Interviewer: The starting design is an antibody Fv against diaminopimelate epimerase from Bacillaceae.

Its heavy chain (HC) and light chain (LC) are: VH: QVQLVQSGAEVKKPGSSVKVSCKASGYTFNGNAISWVRQAPGQGLEYLGIIFPSLGTANYNEKFKGRVTITADKSTSTAYMELSSLRSEDTAVYYCARRIFSEDGSGPGLDVWGQGTMVTVSS VL: DVVMTQSPLSLPVTLGQPASISCRSSQSLSDDDEFIQLYWFQQRPGQSPRRLIYEVSNRDSGVPDRFSGSGSGTDFTLKISRVEAEDVGVYYCMQSGPFLLTFGQGTKLEIK

The target sequence is: MNYLFHFETMKVVMIMKEEYRFRFQVHKVEESGDEYQSRDVTVFARIYNNKKDLICEGLFRVRFNAIGIYPFPADVAELISSKHLQRLLLMELKRYIKPQRKYLTPGEYKPVW

In silico complex, binder last:
Amino acid sequence: MNYLFHFETMKVVMIMKEEYRFRFQVHKVEESGDEYQSRDVTVFARIYNNKKDLICEGLFRVRFNAIGIYPFPADVAELISSKHLQRLLLMELKRYIKPQRKYLTPGEYKPVW
Amino acid sequence: QVQLVQSGAEVKKPGSSVKVSCKASGYTFNGNAISWVRQAPGQGLEYLGIIFPSLGTANYNEKFKGRVTITADKSTSTAYMELSSLRSEDTAVYYCARRIFSEDGSGPGLDVWGQGTMVTVSS
Amino acid sequence: DVVMTQSPLSLPVTLGQPASISCRSSQSLSDDDEFIQLYWFQQRPGQSPRRLIYEVSNRDSGVPDRFSGSGSGTDFTLKISRVEAEDVGVYYCMQSGPFLLTFGQGTKLEIK
């Protein structure tokens, strides 16, 4: 029930301004093993330019706990050279995870697209 | 110049395992994925799985999940594919191919292939 | 899973004549806002596959302009305007999902 609704709601396509478009889906969620009972979400992303070309495809981690939501900047910097695109992606990953936190339970998530 | 160079041919007995290597050069290995594809004699191309070296995360074709393991060593820019519990129908040429993307949108996906590794399974 | 189905599986062609290879997906590959991740590969006898076309219709560097790709939705086509002797081989379409790549069965092009 929550898992079925959770999977369907995670299929969110988000349109950024005229520069880039992002598509996200959750790949897996793990307990981080830290003292804050954090969870690490591995997000699969496709990034398109304003001409609709696929320009990046990769996996990016986001940690969340009771304090906040923390994308991993090193994951982004490893795949993306543009500092502007790095900042946009970090912001959009946080926005993507924020409304889903209570549904992001440990496990592997089947791709929906 | 971008290259994927694979390990040499292997002859294996049923029930054993094989591990094929794919060494990348001429590009940034960590930021790009490697896919594995096989081709049985006279047959078509069959996808095995993919690895994203940056996080070491692999995903597999369900047909092979449980028998195939794909790994990467970032320090040597090398991907590996291991297939266990070998059967005669696993006789094939095994290819690695890179998935690359460019921020200007030119030339996405599977642009460079390794030379192939023949794996023969016979008793 | 997305199944890619090619037609024909065997394509004998007279030198200098056109050739057409069809590829159909079991699910629509169209997305209103992104280029379709549909690719064509050529495999000459005894060689590794070579990418010809990316994102439906874009030719790779060094691919002759007699090769063209088109299509949308579930139906895609590779055309060769005039077949030459070096075009002999097997042609594959492929779709690229997030983690799963699916190839068509291949079309063997032969000179008759």
């Amino acid at each position: 029930m929550n898992y079925l609704f959770h999977f369907e709601t995670m299929k969110v396509v988000m349109i950024m301004k005229e520069e880039y478009r992002f598509r996200f889906q959750v790949h897996k969620v793990e307990e981080s093993g830290d003292e804050y009972q954090s969870r690490d979400v591995t997000v699969f992303a496709r990034i398109y330019n304003n001409k609709k070309d696929l320009i990046c495809e990769g996996l990016f981690r986001v940690r969340f706990n009771a304090i906040g939501i923390y994308p991993f900047p090193a994951d982004v910097a490893e795949l993306i050279s543009s500092k502007h695109l790095q900042r946009l992606l970090l912001m959009e990953l946080k926005r993507y995870i924020k409304p889903q936190r209570k549904y992001l339970t440990p496990g592997e998530y089947k791709p929906v697209w | 110049q971008v290259q994927l160079v694979q390990s040499g041919a292997e002859v294996k007995k049923p029930g054993s395992s094989v591990k094929v290597s794919c060494k990348a050069s001429g590009y940034t290995f960590n930021g790009n994925a490697i896919s594995w594809v096989r081709q049985a004699p006279g047959q078509g191309l069959e996808y095995l799985g993919i690895i994203f070296p940056s996080l070491g995360t692999a995903n597999y074709n369900e047909k092979f999940k449980g028998r195939v393991t794909i790994t990467a060593d970032k320090s040597t820019s090398t991907a590996y594919m291991e297939l266990s519990s070998l059967r005669s129908e696993d006789t094939a040429v095994y290819y690695c191919a890179r998935r690359i993307f460019s921020e200007d949108g030119s030339g996405p996906g599977l642009d460079v292939w390794g030379q192939g590794t023949m794996v023969t399974v016979s008793s | 899973d997305v199944v890619m189905t090619q037609s024909p599986l065997s394509l004998p062609v007279t030198l200098g004549q056109p050739a057409s290879i069809s590829c159909r997906s079991s699910q629509s590959l169209s997305d209103d806002d992104e280029f379709i991740q549909l690719y064509w590969f050529q495999q000459r006898p005894g060689q590794s596959p070579r990418r010809l076309i990316y994102e439906v219709s874009n030719r790779d560097s060094g691919v002759p302009d007699r090769f063209s790709g088109s299509g949308s939705g579930t139906d895609f086509t590779l055309k060769i305007s005039r077949v030459e002797a070096e075009d002999v081989g097997v042609y594959y379409c492929m779709q690229s999902g997030p983690f799963l790549l699916t190839f068509g069965q291949g079309t063997k092009l032969e000179i008759k």

With each chain numbered sequentially, how does the antibody sit?

Designer: It lies across the target's strands. HC F52, HC L55, LC P98 and LC F99 cover a largely hydrophobic patch around target F44 and L59. Salt bridges join HC R99 to target E57, HC K74 to target E78, and LC D31 and E34 to target R23. All structures and binding effects here are computed rather than measured, and may be mistaken.

Interviewer: That design is our template until a candidate outranks it. What does HC S54→K do?

Designer: It is predicted to destabilize the complex. This CDR-H2 serine rests against target E78. Lysine might seem a natural partner for glutamate, but the candidate cannot be placed reliably, so the cause is unclear.

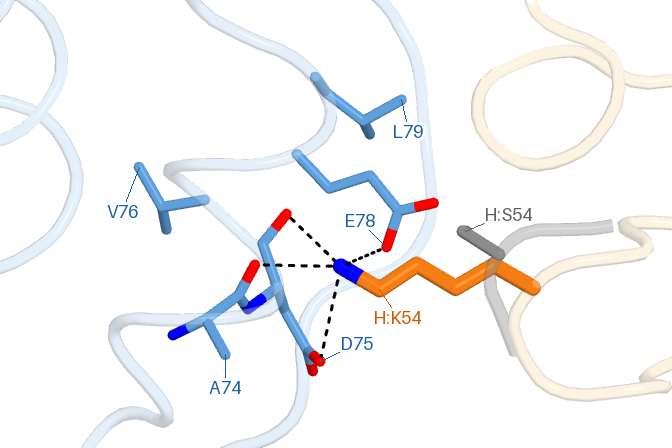
HC S54→K near target D75, E78 and L79, with the old side chain gray, the new one orange and target residues blue. Only one of the repeated predictions is pictured each time, with dashes for its possible hydrogen bonds; the description keeps to bonds found in a majority of the models.

Interviewer: And LC E34→D, in CDR-L1?

Designer: Predicted affinity is essentially unchanged, so the template stays. Glutamate pairs with target R23 and touches Y48, whereas the shorter aspartate pairs with target K52. HC F101 also loses contact with target E57. One salt bridge may roughly replace the other.

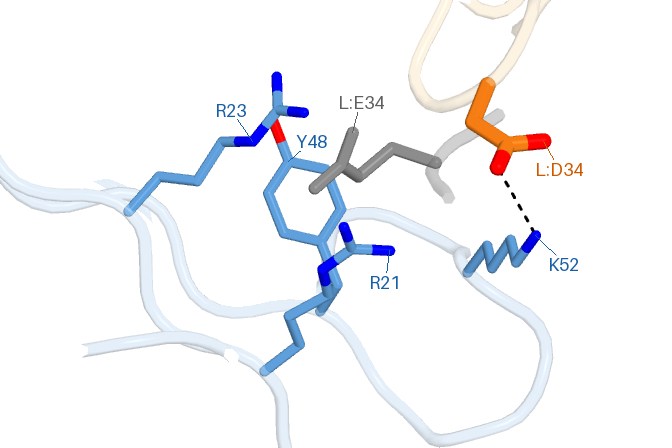
LC E34→D among target R21, R23, Y48 and K52.

Interviewer: What about LC P98→E?

Designer: The predicted effect is negative. This CDR-L3 proline lies against target F44 and W113. The glutamate's position is uncertain, but a charge probably suits those aromatic rings less than a compact nonpolar ring does.

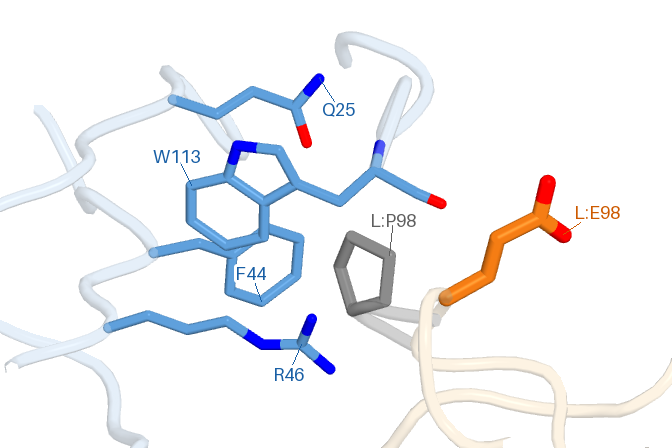
LC P98→E beside target F44, R46 and W113.

Interviewer: How does HC S102→W fare in CDR-H3?

Designer: It is strongly disfavored by the calculation. Serine only grazes target I55, and no dependable arrangement emerges with tryptophan. The loop may lack room for so large a ring.

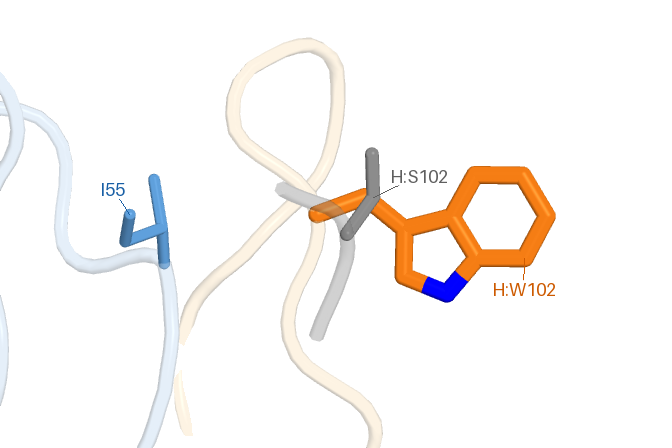
HC S102→W near target I55, with the variant overlaid on the template's pose.

Interviewer: In the same loop, HC R99→Y?

Designer: Predicted affinity decreases sharply. Arginine forms a salt bridge with target E57, despite the like charge of target R46 nearby. The tyrosine model is unreliable, but losing that charge pair is a plausible cause.

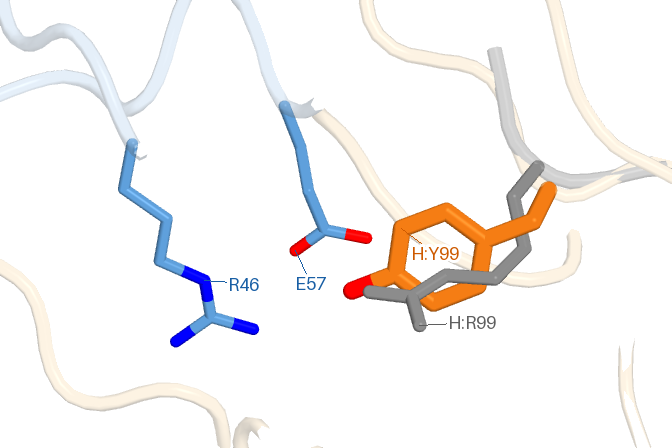
HC R99→Y overlaid on the template's pose, beside target R46 and E57.

Interviewer: What happens with HC E103→M?

Designer: This candidate is predicted to bind much worse. The CDR-H3 glutamate hydrogen-bonds to the side chain and backbone of target S81. Methionine is a poor substitute for such bonding, which may explain the result, though its placement is unresolved.

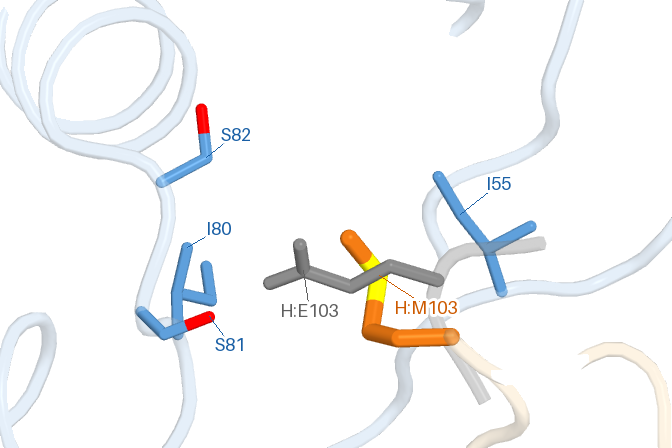
HC E103→M near target I55, I80, S81 and S82.

Interviewer: And HC F101→T?

Designer: It is predicted to stabilize the complex greatly, and becomes the template. Phenylalanine lies along target I55, C56 and E57, and threonine keeps the latter two. HC T57 gains contact with target H27, while LC S96 loses its backbone hydrogen bond to target R46. A smaller, polar residue may let CDR-H3 settle more comfortably, although the contacts alone do not explain so large a gain.

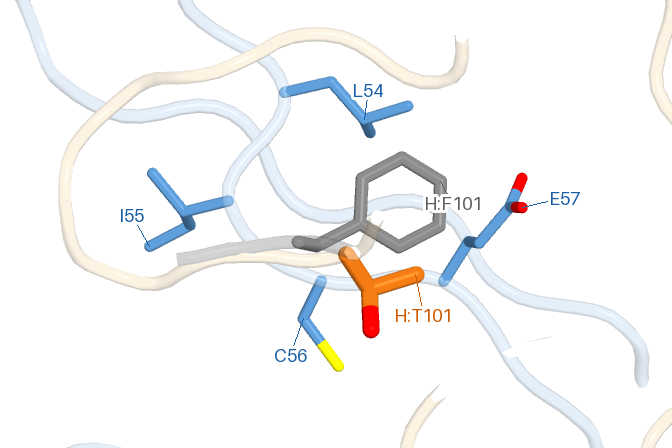
HC F101→T alongside target L54, I55, C56 and E57.

Interviewer: What does HC S54→K do on this template?

Designer: The predicted effect is strongly negative. Serine only brushes target E78 and L79 here. Lysine forms salt bridges with target D75 and E78, but it approaches the positive target R61, and HC K74 loses its own bridge to E78. Repulsion and competition may outweigh the new pairs.

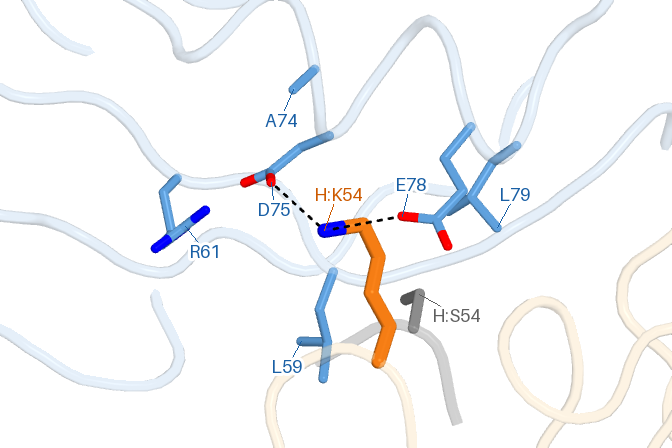
HC S54→K among target R61, D75, E78 and L79.

Interviewer: Back in CDR-H3, what about HC I100→S?

Designer: Predicted affinity increases, and the substitution joins the template. Isoleucine hardly reaches target E57, and serine has no lasting target contact. HC T57 leaves target H27, and LC D31 loses its bridge to target R23. Those losses cannot explain a gain, so the benefit may lie in the loop's own conformation.

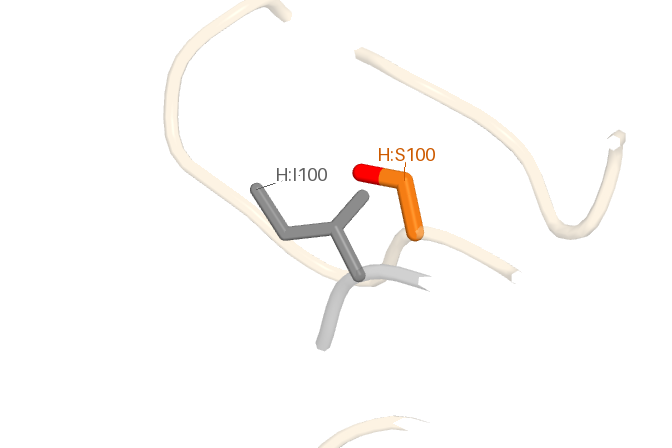
HC I100→S, with no target residue close enough to draw.

Interviewer: And HC S100→D at that position?

Designer: The predicted effect is neutral, so serine stays. Neither residue holds onto the target, but the antibody shifts. Salt bridges form from LC D31 to target R23 and from LC E34 to target R46, and packing on target H27 returns. Meanwhile, HC T101, LC E34 and LC F35 lose packing on target C56, K52 and Y48, respectively. These changes may cancel out.

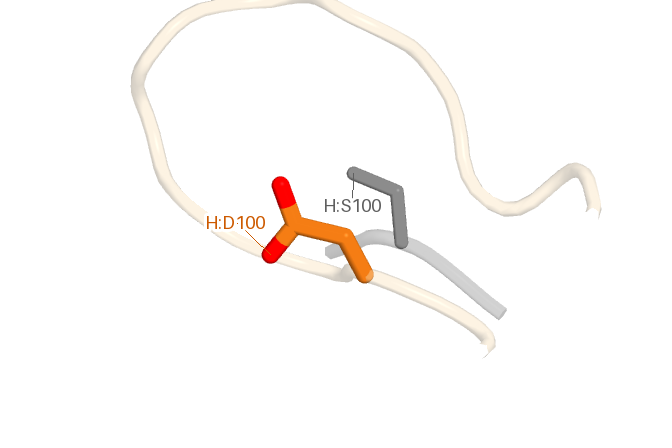
HC S100→D, with no target residue within drawing range.

Interviewer: How does HC L55→H fare in CDR-H2?

Designer: It is disfavored by the calculation. Histidine touches target L59 and R61 just as leucine does, and HC S54 gains contact with target E78. The contacts offer no clear cause, but a polar ring may match this surface less well than an aliphatic chain.

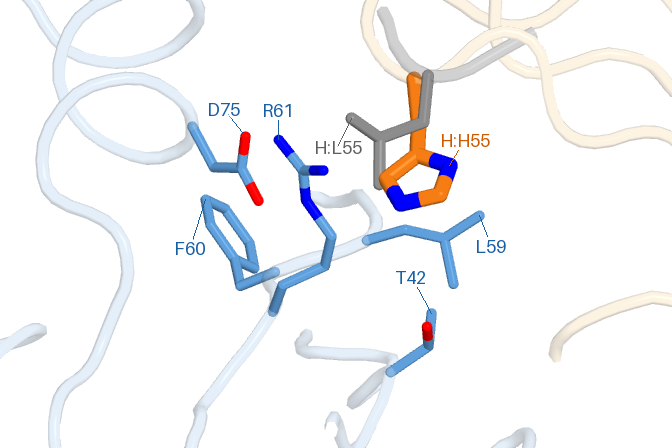
HC L55→H near target L59, R61 and D75.

Interviewer: And HC L55→T?

Designer: Predicted affinity decreases steeply. Leucine's packing on target L59 and R61 gives way to glancing contact with target L59 and D75, although LC D31 regains its bridge to target R23. Taken with histidine, this suggests the site needs both reach and nonpolar character.

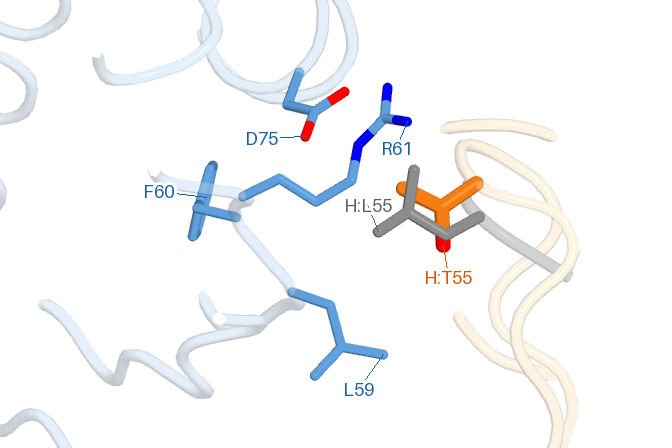
HC L55→T beside target L59, F60, R61 and D75.

Interviewer: What does HC G107→M do?

Designer: The candidate is predicted to bind worse. Neither residue at this CDR-H3 position steadily touches the target. HC S102 gains packing on target I55, and HC E103 gains hydrogen bonds to the backbones of target I55 and S81, which leaves the decline unexplained. Perhaps the loop needs glycine's flexibility.

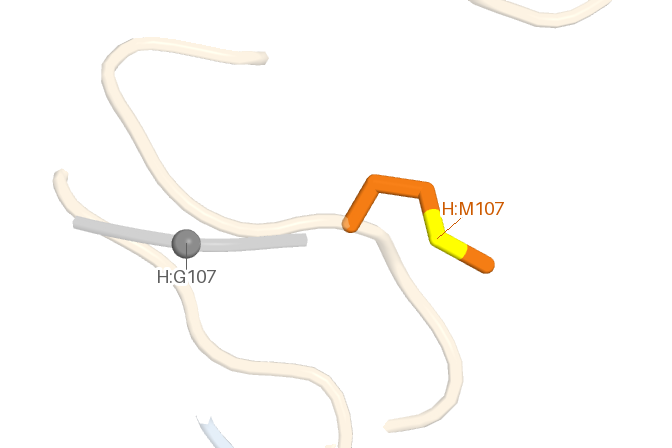
HC G107→M, with the template overlaid on the new pose and no target residue near enough to draw.

Interviewer: And next door, HC P108→F?

Designer: It is predicted to destabilize the complex severely. Proline and phenylalanine both rest on target L54, so the contacts do not distinguish them. Proline's backbone constraint may matter, or the aromatic ring may be too bulky.

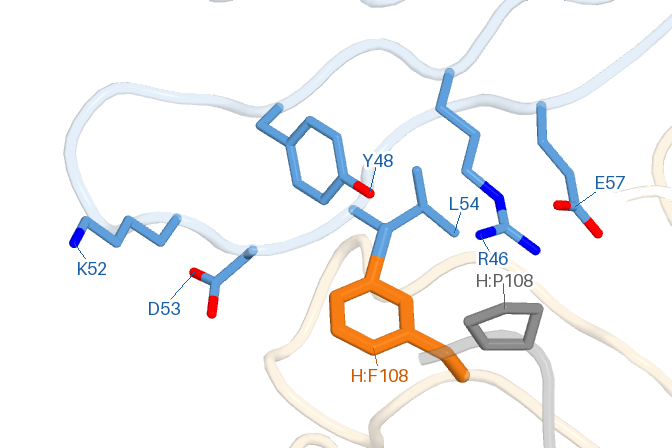
HC P108→F near target R46, Y48, L54 and E57.

Interviewer: What about HC S54→D?

Designer: The predicted effect is negative. Serine now lies against target L79, as does aspartate, and LC G97 gains a backbone hydrogen bond to target R46. Since the calculation also disfavors lysine, this spot beside a leucine and acidic residues may prefer a small, uncharged side chain.

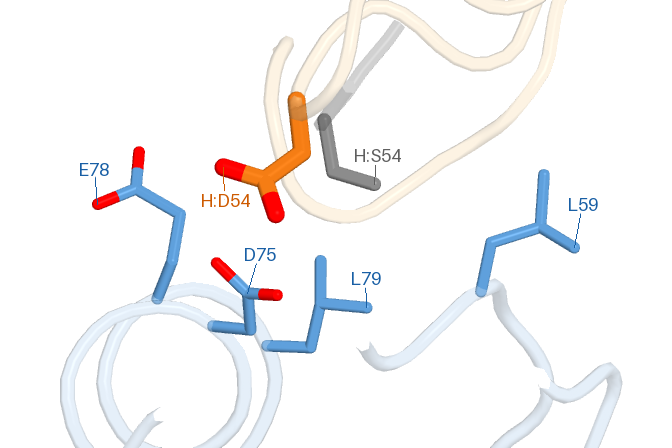
HC S54→D among target L59, D75, E78 and L79.

Interviewer: In CDR-L1, how does LC D32→R fare?

Designer: It is favored by the calculation and enters the template. Aspartate packs against target R23, whereas arginine makes a backbone hydrogen bond to it. Neighboring LC D33 gains a salt bridge with target R46, a hydrogen bond to target Y48 and packing on target W113, while LC F35 leaves Y48. The benefit plausibly comes from repositioning the loop so that D33 engages.

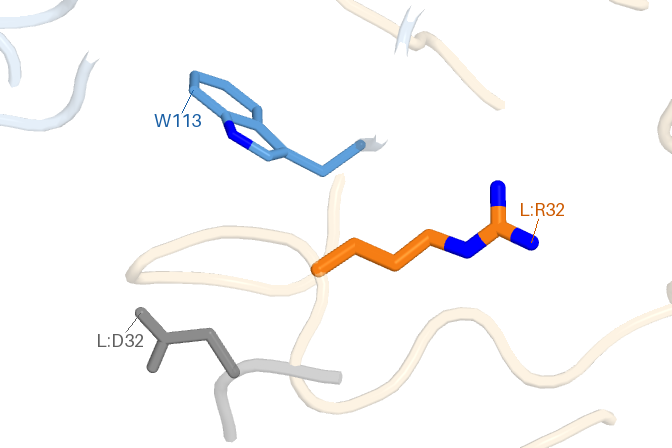
LC D32→R near target W113, with the earlier binder overlaid on the new pose.

Interviewer: And HC F52→V?

Designer: That candidate is predicted to bind far worse. The CDR-H2 phenylalanine spans target F44 and L59. Valine yields no trustworthy placement, and is probably too small to cover that patch.

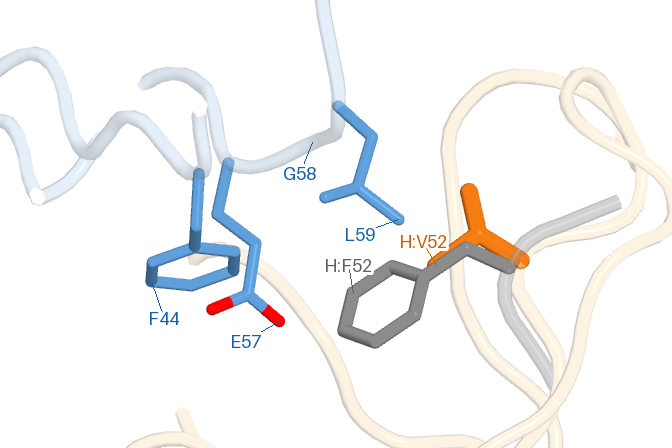
HC F52→V overlaid on the template's pose, near target F44 and L59.

Interviewer: Which design ranks highest overall?

Designer: The one carrying HC I100→S/HC F101→T/LC D32→R. It is predicted to bind far better than the start, and its interface is modelled with confidence.

Its sequence is: VH: QVQLVQSGAEVKKPGSSVKVSCKASGYTFNGNAISWVRQAPGQGLEYLGIIFPSLGTANYNEKFKGRVTITADKSTSTAYMELSSLRSEDTAVYYCARRSTSEDGSGPGLDVWGQGTMVTVSS VL: DVVMTQSPLSLPVTLGQPASISCRSSQSLSDRDEFIQLYWFQQRPGQSPRRLIYEVSNRDSGVPDRFSGSGSGTDFTLKISRVEAEDVGVYYCMQSGPFLLTFGQGTKLEIK

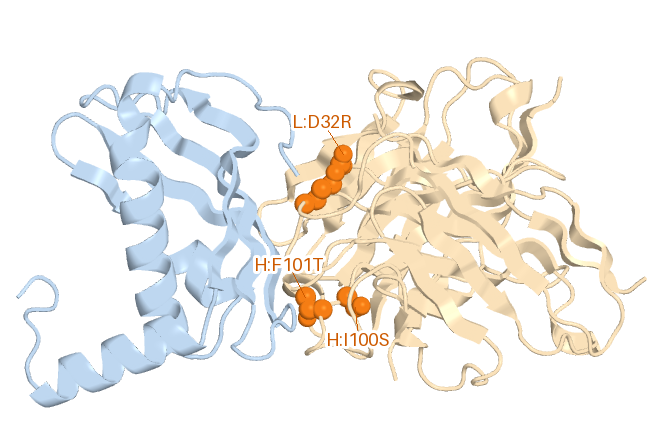
The whole final complex, with the target pale blue, the binder pale orange and side chains that differ from the start as orange spheres.

Interviewer: So what does this target want from a binder?

Designer: The predictions favor nonpolar cover around target F44 and L59: an aromatic ring at HC 52, leucine at HC 55 and proline at LC 98. LC F99 shares that patch, though no candidate tests it. Around this core they favor polar partners, with HC R99 facing target E57, and LC R32 beside acidic LC D33 and E34, which pair with target R46 and R21.

In CDR-H3, they favor small polar residues at HC 100 to 102, with G107 and P108 retained. HC E103 is preferred to methionine, although that comparison uses the starting design, and the glutamate ends up against target I55 instead of S81. The calculation argues against charge at HC 54 or LC 98, shorter or more polar replacements in the hydrophobic core, and added bulk in CDR-H3. Extra contacts, even salt bridges, do not by themselves raise predicted affinity.